The target is a DUF2642 domain-containing protein from Shouchella, or possibly one domain of it. An antibody Fv is modelled against a site made of strands and the loops between them. All structures and binding effects here are computed estimates that experiments would have to confirm.

Target sequence: MSNKAEWQLHDPYVYGMLAKQIGTTIGVQTTRGALRGILKAVQPDHLVVEMGGTPFYVRSQQIIWVHPAKVHQAKAQQVKQKN

Starting antibody, numbered sequentially along each chain: VH: QVQLQESGPGLVKPSETLSLTCTVSGGSISSGGYSWGWIRQPPGKGLEWIGSIFGNGDTDYNPSLKSRVTISVDTSKNQFSLKMNSMTAADTAVYYCARQSYGIPEGGRIYFYNALDYWGQGTLVTVSS VL: QSALTQPPSVSGAPGQRVAISCTGSSAFNALNPQFHWYQQLPRTAPKLLIYGNSRRPSGVPDRFSGSQSGTSASLVITGLQPEDEADYFCQSLIVYAWELVFGTGTKVTVL

Here is the predicted structure of the unmutated complex.
Amino acid sequence: MSNKAEWQLHDPYVYGMLAKQIGTTIGVQTTRGALRGILKAVQPDHLVVEMGGTPFYVRSQQIIWVHPAKVHQAKAQQVKQKN
Amino acid sequence: QVQLQESGPGLVKPSETLSLTCTVSGGSISSGGYSWGWIRQPPGKGLEWIGSIFGNGDTDYNPSLKSRVTISVDTSKNQFSLKMNSMTAADTAVYYCARQSYGIPEGGRIYFYNALDYWGQGTLVTVSS
Amino acid sequence: QSALTQPPSVSGAPGQRVAISCTGSSAFNALNPQFHWYQQLPRTAPKLLIYGNSRRPSGVPDRFSGSQSGTSASLVITGLQPEDEADYFCQSLIVYAWELVFGTGTKVTVL
């Protein structure tokens, strides 16, 4: 793999669209399965997708498609109502 | 090894709320790469996913049940729980808790499979007056 | 509701091969769908038998194998043994809805 920005060499328009989606919940189909989470960052060679509070660093070359998604996030009341 | 154990009442009256707890041992409910699910099976019938929760409290629900289901997590007790409102006879089933792995190691690689790799023994819940 | 359809039952004599189909609608992602299989012995909890279409967890004999084509999956049991008499469920994810769906279930009878 080149050390150049992978998105700019192969998928510049996908990169541009994903950069606009930072902070939103997305679904990602990869070559190794699907995940869904908050898009935290779009880096030159990967996405950072946070699923259930855990960051996943998804290499750009492993992405087949990305789509909008939703997740039912925890509320502060639920955290305080333990016991 | 991770173990899951359901607990709660075996009998619920019609229109009342079911409350079940799953206690996790041999591992942390907050571990990354896992979510924690509830599944039910009416006697002699198939399996139905109810919903899942991550250690941070994020949830996913079966859309057919979402209006009456709440799943919660208590990381200090290493437990997650199910509340299901408005129980009817159709809700009589064995209720299972299970761990959903969304990162399964294979030859040093992690795959996003979303399989249910550990199950509790199940608890029968009967809805009867 | 979206369903994963399985035959209600299959049977075979000891030593024979049986196959269980799991047929999904277009709601299941056909490009890289991931199917899992669970074995449920009488009056026990389900156990993961096959994951990621074809992978076996530790302790599952190699006479169990899985495959996937399009939105469908197949579980094959070769060298059928009496202890294989159980219910078998496939399971997948509807990716766009993040909904876990189980198959209708198949009873395997050993003759």

Residues without a chain label are the target's. The site includes strand residues Ala34, Leu35, Arg36, Met51 and Phe56, and loop residues Arg32, Gly33 and Gly52. The starting antibody is the first running best.

What happens with serine in place of heavy-chain Asp58, valine in place of light-chain Asn29 and phenylalanine in place of light-chain Trp98? The first two originals hydrogen-bond to the Ala74 backbone and Gln29 respectively, while the tryptophan covers Ala34, Leu35, Arg36 and Met51.

Prediction: Affinity decreases sharply, and the model cannot place the antibody reliably. A smaller ring and fewer polar groups may both contribute.

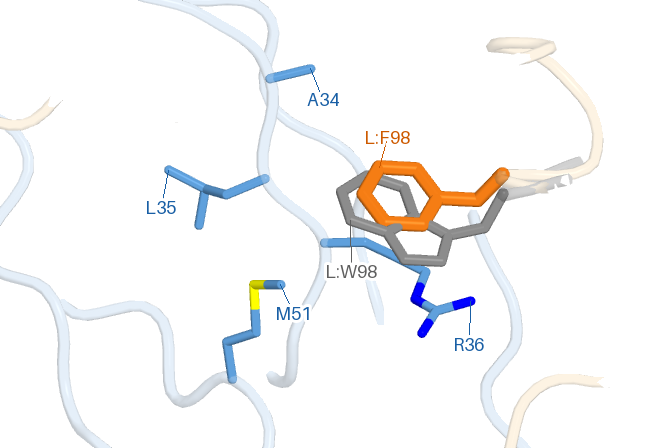
Phenylalanine in place of light-chain Trp98, overlaid on the earlier pose near Leu35 and Arg36, with the old side chain gray, the new orange and the target blue. These views use one predicted model apiece and draw its polar contacts as dashes; only those that persist from model to model count as bonds in the text.

What about tyrosine in place of heavy-chain Phe112, leucine in place of both heavy-chain Asn114 and light-chain Asn32, and lysine in place of light-chain Tyr96? The phenylalanine lies against Gly33, Leu35 and Phe56 and shares a backbone hydrogen bond with Arg32. Light-chain Asn32 bonds to the Thr31 backbone; the others make glancing contacts.

Prediction: This mutant comes out behind. The tyrosine keeps Leu35 and Phe56, but both hydrogen bonds disappear, as does the one to Ala74, which may explain the decline.

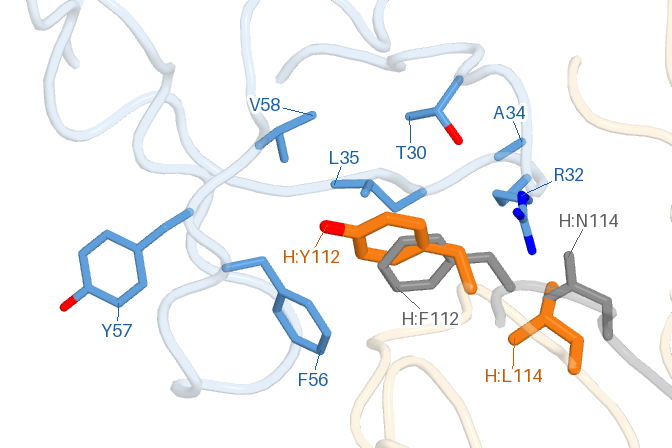
Tyrosine in place of heavy-chain Phe112 and leucine in place of heavy-chain Asn114, near Arg32, Leu35 and Phe56.

Suppose we put leucine in place of heavy-chain Phe54, methionine in place of heavy-chain Asp58, glutamine in place of heavy-chain Arg109 and asparagine in place of light-chain Tyr96? Respectively, the originals rest on Met51 and Gly52, bond to Ala74, face the like-charged Arg32 and graze His67.

Prediction: The mutant is far inferior by the score, with no trustworthy pose. Any relief of charge repulsion is apparently outweighed.

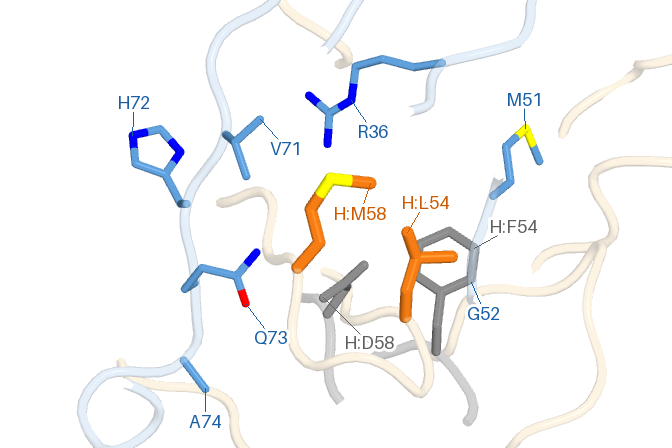
Methionine in place of heavy-chain Asp58 and leucine in place of heavy-chain Phe54, near Met51, Gly52 and Ala74.

How does the antibody fare with glutamate in place of heavy-chain Gly57, tyrosine in place of light-chain Asn32, and phenylalanine in place of both heavy-chain Asp58 and light-chain Trp98? The glycine skims His72 and Ala74, the asparagine and aspartate bond to target backbone, and the tryptophan spans Ala34 to Arg36.

Prediction: It falls far behind, its placement uncertain. Bulky rings may suit those backbone-bonding positions poorly.

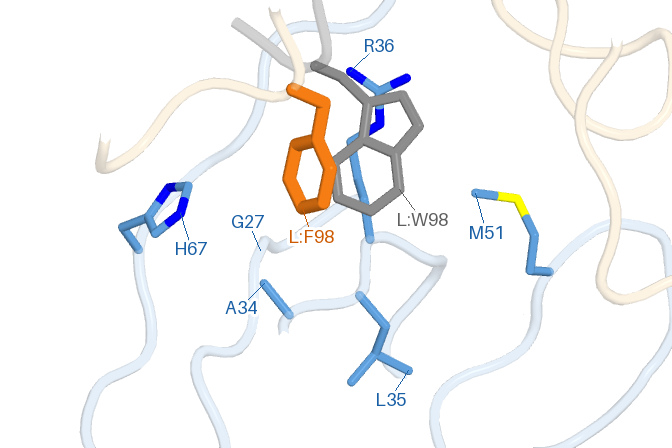
Phenylalanine in place of light-chain Trp98, near Ala34, Arg36 and Met51.

What follows from alanine in place of heavy-chain Asp58 and Thr59, isoleucine in place of heavy-chain Asp60 and arginine in place of light-chain Asn32? These hydrogen-bond to Ala74 and His72, form a salt bridge with Arg36 and bond to Thr31, respectively.

Prediction: Affinity decreases greatly, and no dependable complex emerges. Removing two acids and adding arginine plausibly clashes with a site bearing Arg32 and Arg36.

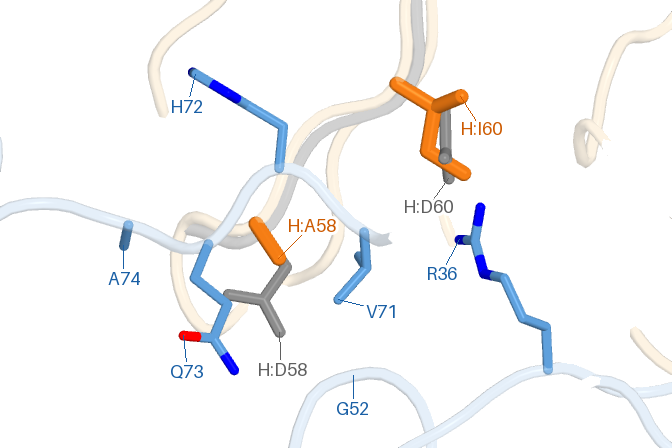
Alanine in place of heavy-chain Asp58 and isoleucine in place of heavy-chain Asp60, overlaid on the earlier pose near Arg36 and Ala74.

What about methionine in place of heavy-chain Phe54, serine in place of heavy-chain Gly57, glycine in place of heavy-chain Asn114 and aspartate in place of light-chain Tyr96? Only the phenylalanine, on Met51 and Gly52, makes substantial contact.

Prediction: The score is essentially unchanged, and the running best stays. Methionine, also hydrophobic, keeps both contacts. Hydrogen bonds to Ala74 and Arg32 vanish elsewhere, suggesting that neither is essential.

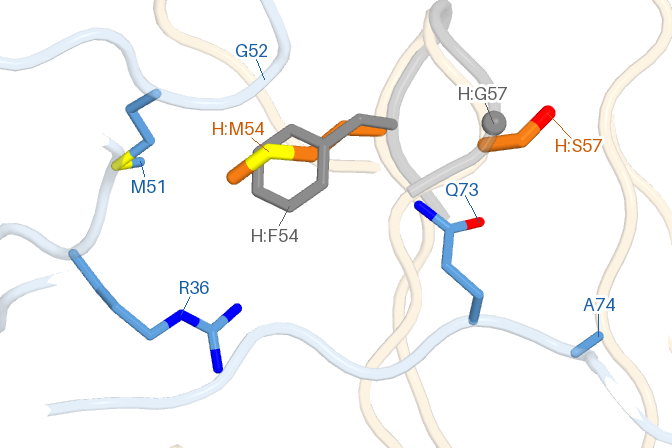
Methionine in place of heavy-chain Phe54 and serine in place of heavy-chain Gly57, near Met51, Gly52 and Gln73.

What if we put phenylalanine in place of heavy-chain Tyr102 and Tyr111, serine in place of heavy-chain Gly57 and leucine in place of light-chain Tyr96? The first tyrosine meets Met51 and Phe56, the second hydrogen-bonds to Arg32, and the other two positions are peripheral.

Prediction: These mutations severely impair binding and leave the pose unresolved. The lost hydroxyls may matter, although the previous mutant managed without that bond to Arg32.

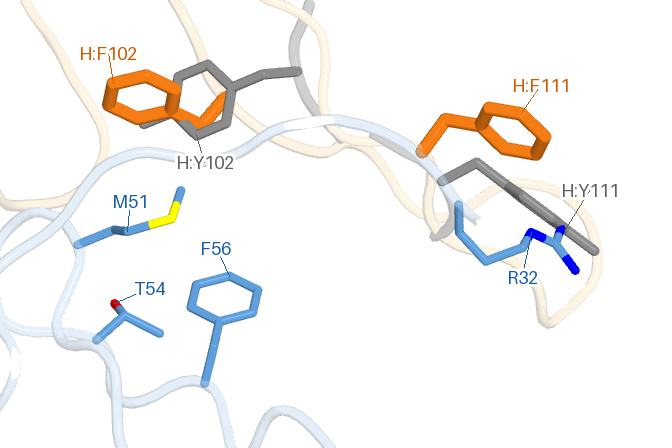
Phenylalanine in place of heavy-chain Tyr102 and Tyr111, near Arg32, Met51 and Phe56.

Within the heavy chain, what comes of leucine in place of Asp58, isoleucine in place of Thr59 and tryptophan in place of Tyr61? The first two bond to the backbone of target Ala74 and His72; the tyrosine has no lasting contact.

Prediction: The mutant is much inferior and has no reliable placement. Three more hydrophobic side chains might distort this antibody loop.

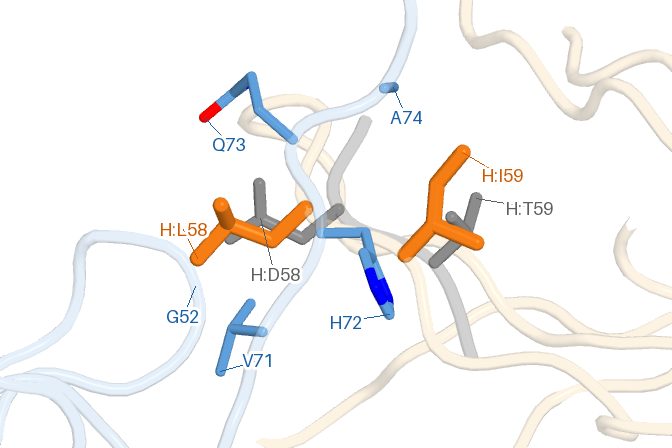
Leucine in place of heavy-chain Asp58 and isoleucine in place of heavy-chain Thr59, near His72, Gln73 and Ala74.

And lysine in place of heavy-chain Phe54, serine in place of heavy-chain Asn56, asparagine in place of heavy-chain Phe112 and proline in place of light-chain Trp98? Together the originals cover Gly33 through Arg36, Met51, Gly52 and Phe56.

Prediction: Affinity decreases steeply, with no credible pose. Losing three aromatic rings probably strips the cover from a largely nonpolar patch.

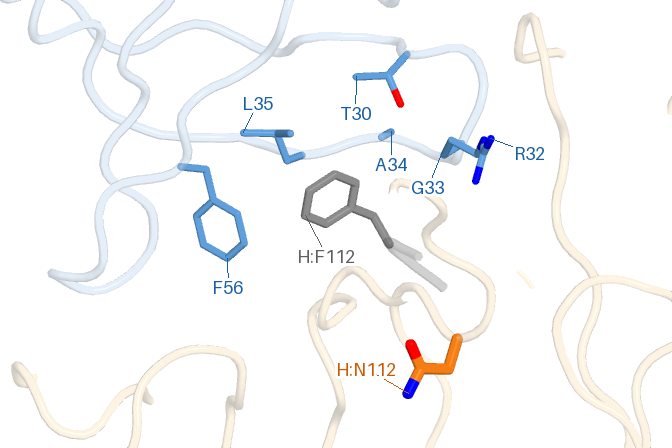
Asparagine in place of heavy-chain Phe112, overlaid on the earlier pose near Gly33, Leu35 and Phe56.

What does tyrosine do in place of heavy-chain Asn56, Asp60 and Arg109 and light-chain Asn29? These lie against Gly52, pair with Arg36, approach Arg32 and bond to Gln29, respectively.

Prediction: This mutant trails by a wide margin, its position in doubt. Tyrosine cannot form the salt bridge, and four rings may crowd the interface.

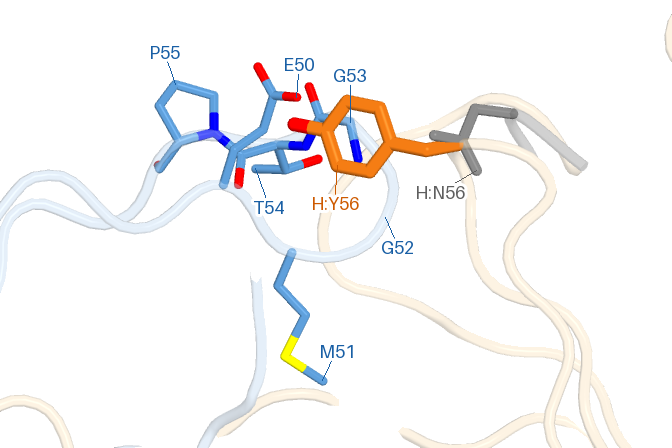
Tyrosine in place of heavy-chain Asn56, overlaid on the earlier pose near Met51, Gly52 and Gly53.

What about glutamate in place of heavy-chain Asp60, alanine in place of heavy-chain Gly103, tyrosine in place of light-chain Gln34 and leucine in place of light-chain Tyr96? The aspartate pairs with Arg36, the tyrosine grazes His67, and the others have no stable contact.

Prediction: Affinity increases, and this becomes the running best. Glutamate keeps the salt bridge, alanine reaches Phe56, the new tyrosine lies on Arg32 and Gly33, and leucine settles against His67. The pose shifts, shedding hydrogen bonds to Ala74, His72 and Arg32, so the added packing seems to more than compensate.

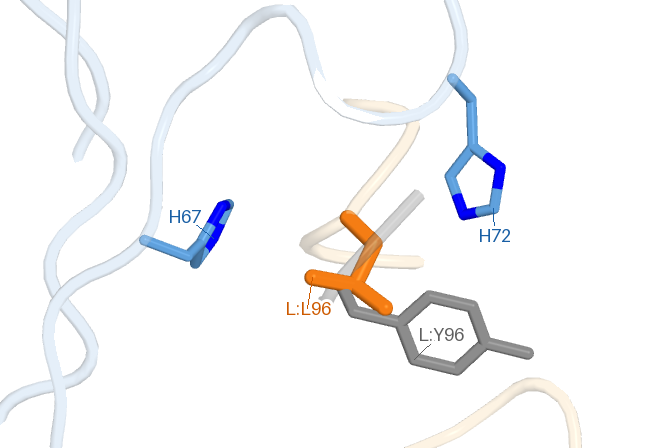
Leucine in place of light-chain Tyr96, near His67 and His72.

From there, what of threonine in place of heavy-chain Phe54, leucine in place of heavy-chain Phe112, aspartate in place of light-chain Ala30 and proline in place of light-chain Ala97? The rings cover Gly33 through Leu35, Met51, Gly52 and Phe56; the alanines only brush the target.

Prediction: The mutant is far inferior, and its docking is uncertain. Smaller side chains probably leave gaps over the nonpolar patch.

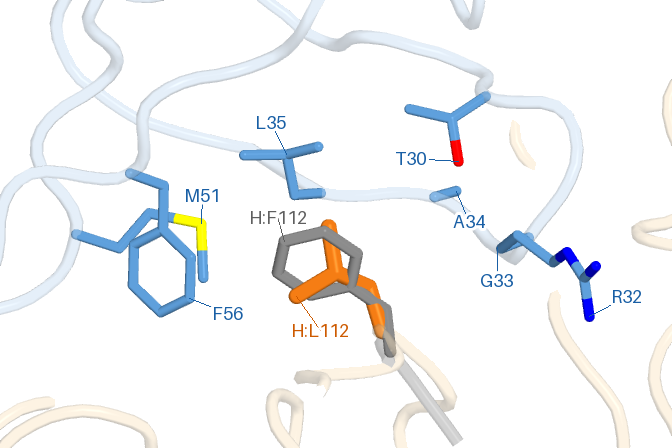
Leucine in place of heavy-chain Phe112, near Leu35, Met51 and Phe56.

What happens with arginine in place of heavy-chain Gly32, valine in place of heavy-chain Arg109 and aspartate in place of light-chain Asn29? The glycine has no regular partner, the original arginine presses against the target's Arg32, and the asparagine now rests on Trp65.

Prediction: This mutant comes out ahead and takes over as the running best. The new arginine and aspartate only graze Thr54 and Trp65. Valine keeps the contact with Arg32 without the repulsion, a plausible but unisolated cause.

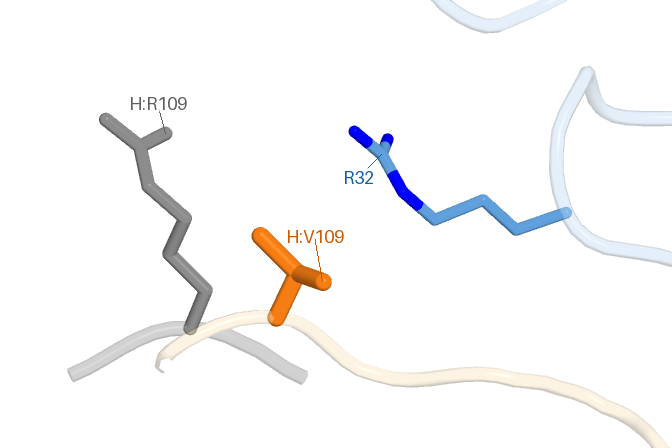
Valine in place of heavy-chain Arg109, beside target Arg32.

Suppose we put tyrosine in place of both heavy-chain Val109 and light-chain Trp98, glutamate in place of heavy-chain Ile110 and valine in place of heavy-chain Phe112? The original valine touches Arg32, the isoleucine and phenylalanine meet Phe56, and the tryptophan spans Ala34 to Arg36.

Prediction: Binding is badly impaired, with no settled pose. A charge beside Phe56 and reduced aromatic cover are likely liabilities.

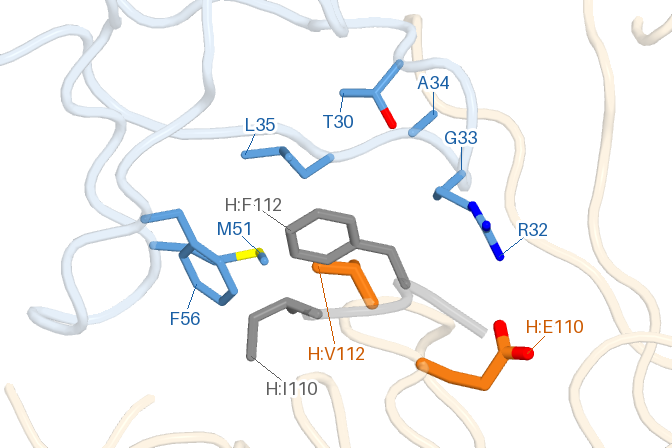
Valine in place of heavy-chain Phe112 and glutamate in place of heavy-chain Ile110, near Leu35 and Phe56.

How about lysine in place of heavy-chain Tyr102 and, in the light chain, glutamate in place of Asp29, arginine in place of Tyr34 and isoleucine in place of Trp98? The aspartate skims Trp65, while the three rings cover target Arg32 through Arg36, Met51 and Phe56.

Prediction: Affinity decreases drastically, and the arrangement is unreliable. Aromatic packing is probably lost, and the new arginine could repel Arg32.

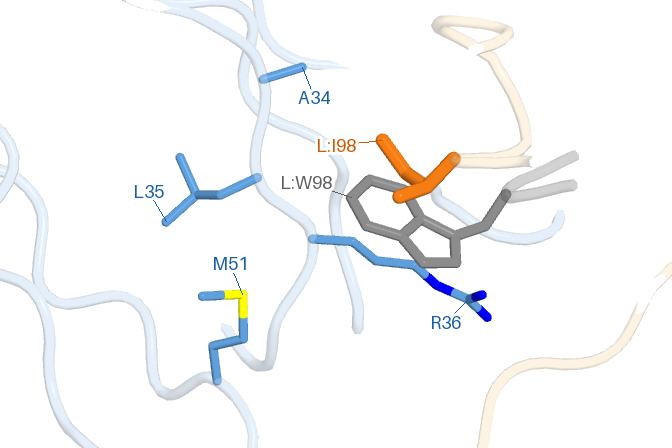
Isoleucine in place of light-chain Trp98, near Leu35, Arg36 and Met51.

What follows from lysine in place of heavy-chain Ile104, aspartate in place of heavy-chain Gly107, asparagine in place of heavy-chain Ala115 and serine in place of light-chain Ala30? Only the light-chain alanine reaches the target, grazing Gln29.

Prediction: The mutant is superior by the score and becomes the running best. These positions gain no contacts, so the interface offers no evident explanation.

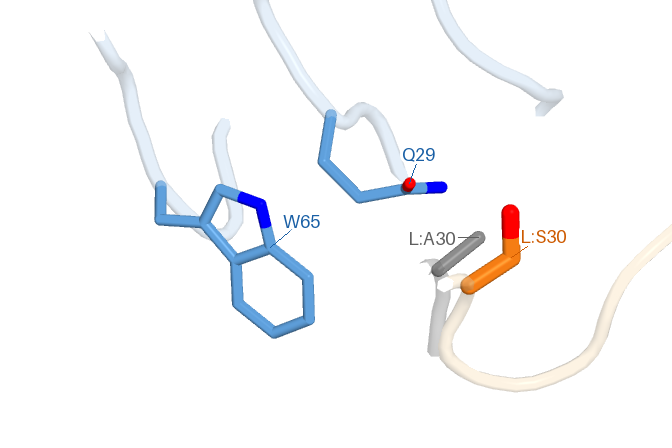
Serine in place of light-chain Ala30, near Gln29 and Trp65.

What if we restore glycine in place of heavy-chain Arg32 and Ala103, and glutamine in place of light-chain Tyr34? The arginine brushes Thr54, the alanine meets Phe56, and the tyrosine lies on target Arg32 and Gly33.

Prediction: The mutant falls far behind. The latter two contacts vanish, although heavy-chain Phe112 gains Met51. That lost packing probably matters, but the three reversions cannot be separated.

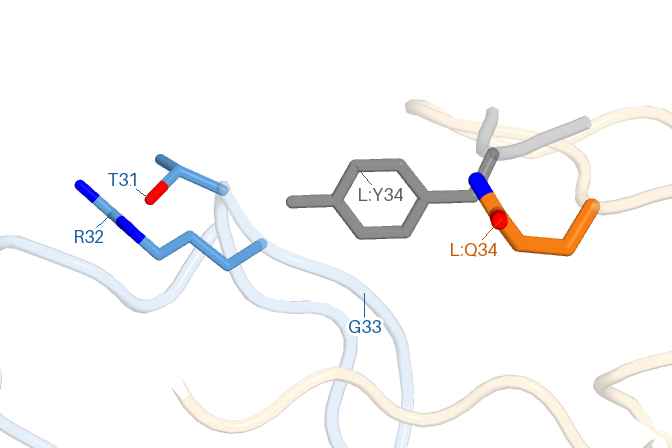
Glutamine in place of light-chain Tyr34, near target Thr31, Arg32 and Gly33.

The overall best is therefore the mutant before those reversions, carrying all three accepted sets of mutations. It is predicted to bind far better than the start, with a confidently modelled interface.

Final antibody: VH: QVQLQESGPGLVKPSETLSLTCTVSGGSISSRGYSWGWIRQPPGKGLEWIGSIFGNGDTEYNPSLKSRVTISVDTSKNQFSLKMNSMTAADTAVYYCARQSYAKPEDGVIYFYNNLDYWGQGTLVTVSS VL: QSALTQPPSVSGAPGQRVAISCTGSSAFDSLNPYFHWYQQLPRTAPKLLIYGNSRRPSGVPDRFSGSQSGTSASLVITGLQPEDEADYFCQSLIVLAWELVFGTGTKVTVL

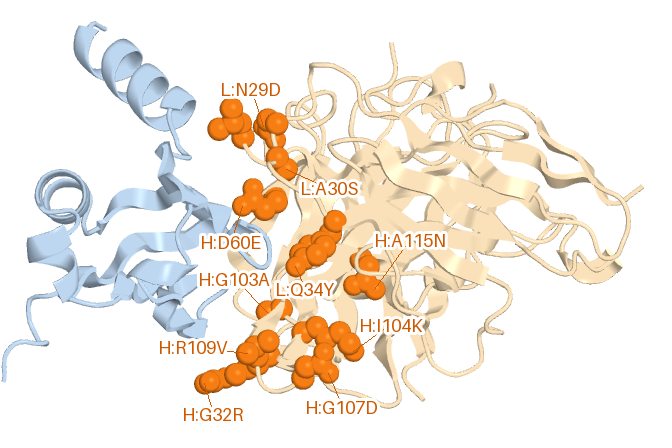
The final complex, with the target pale blue, the antibody pale orange and the changed side chains as orange spheres.

What does this target want? The predictions favor broad hydrophobic cover of Ala34, Leu35, Met51 and Phe56 by the rings of heavy-chain Tyr102 and Phe112 and light-chain Trp98. Heavy-chain Ala103 and Ile110 add nonpolar contact with Phe56, heavy-chain Phe54 covers Met51 and Gly52, and light-chain Leu96 meets His67. Arg36 suits an acid at heavy-chain position 60, while the target's Arg32 suits uncharged neighbors such as heavy-chain Val109 and Tyr111 and light-chain Tyr34.

The predictions discourage shrinking the central rings, putting charge on the nonpolar patch or adding positive charge beside Arg32. Every mutant replacing heavy-chain Asp58 also fares poorly, although its hydrogen bond appears dispensable. Because the mutations always come in groups, each preference remains an inference.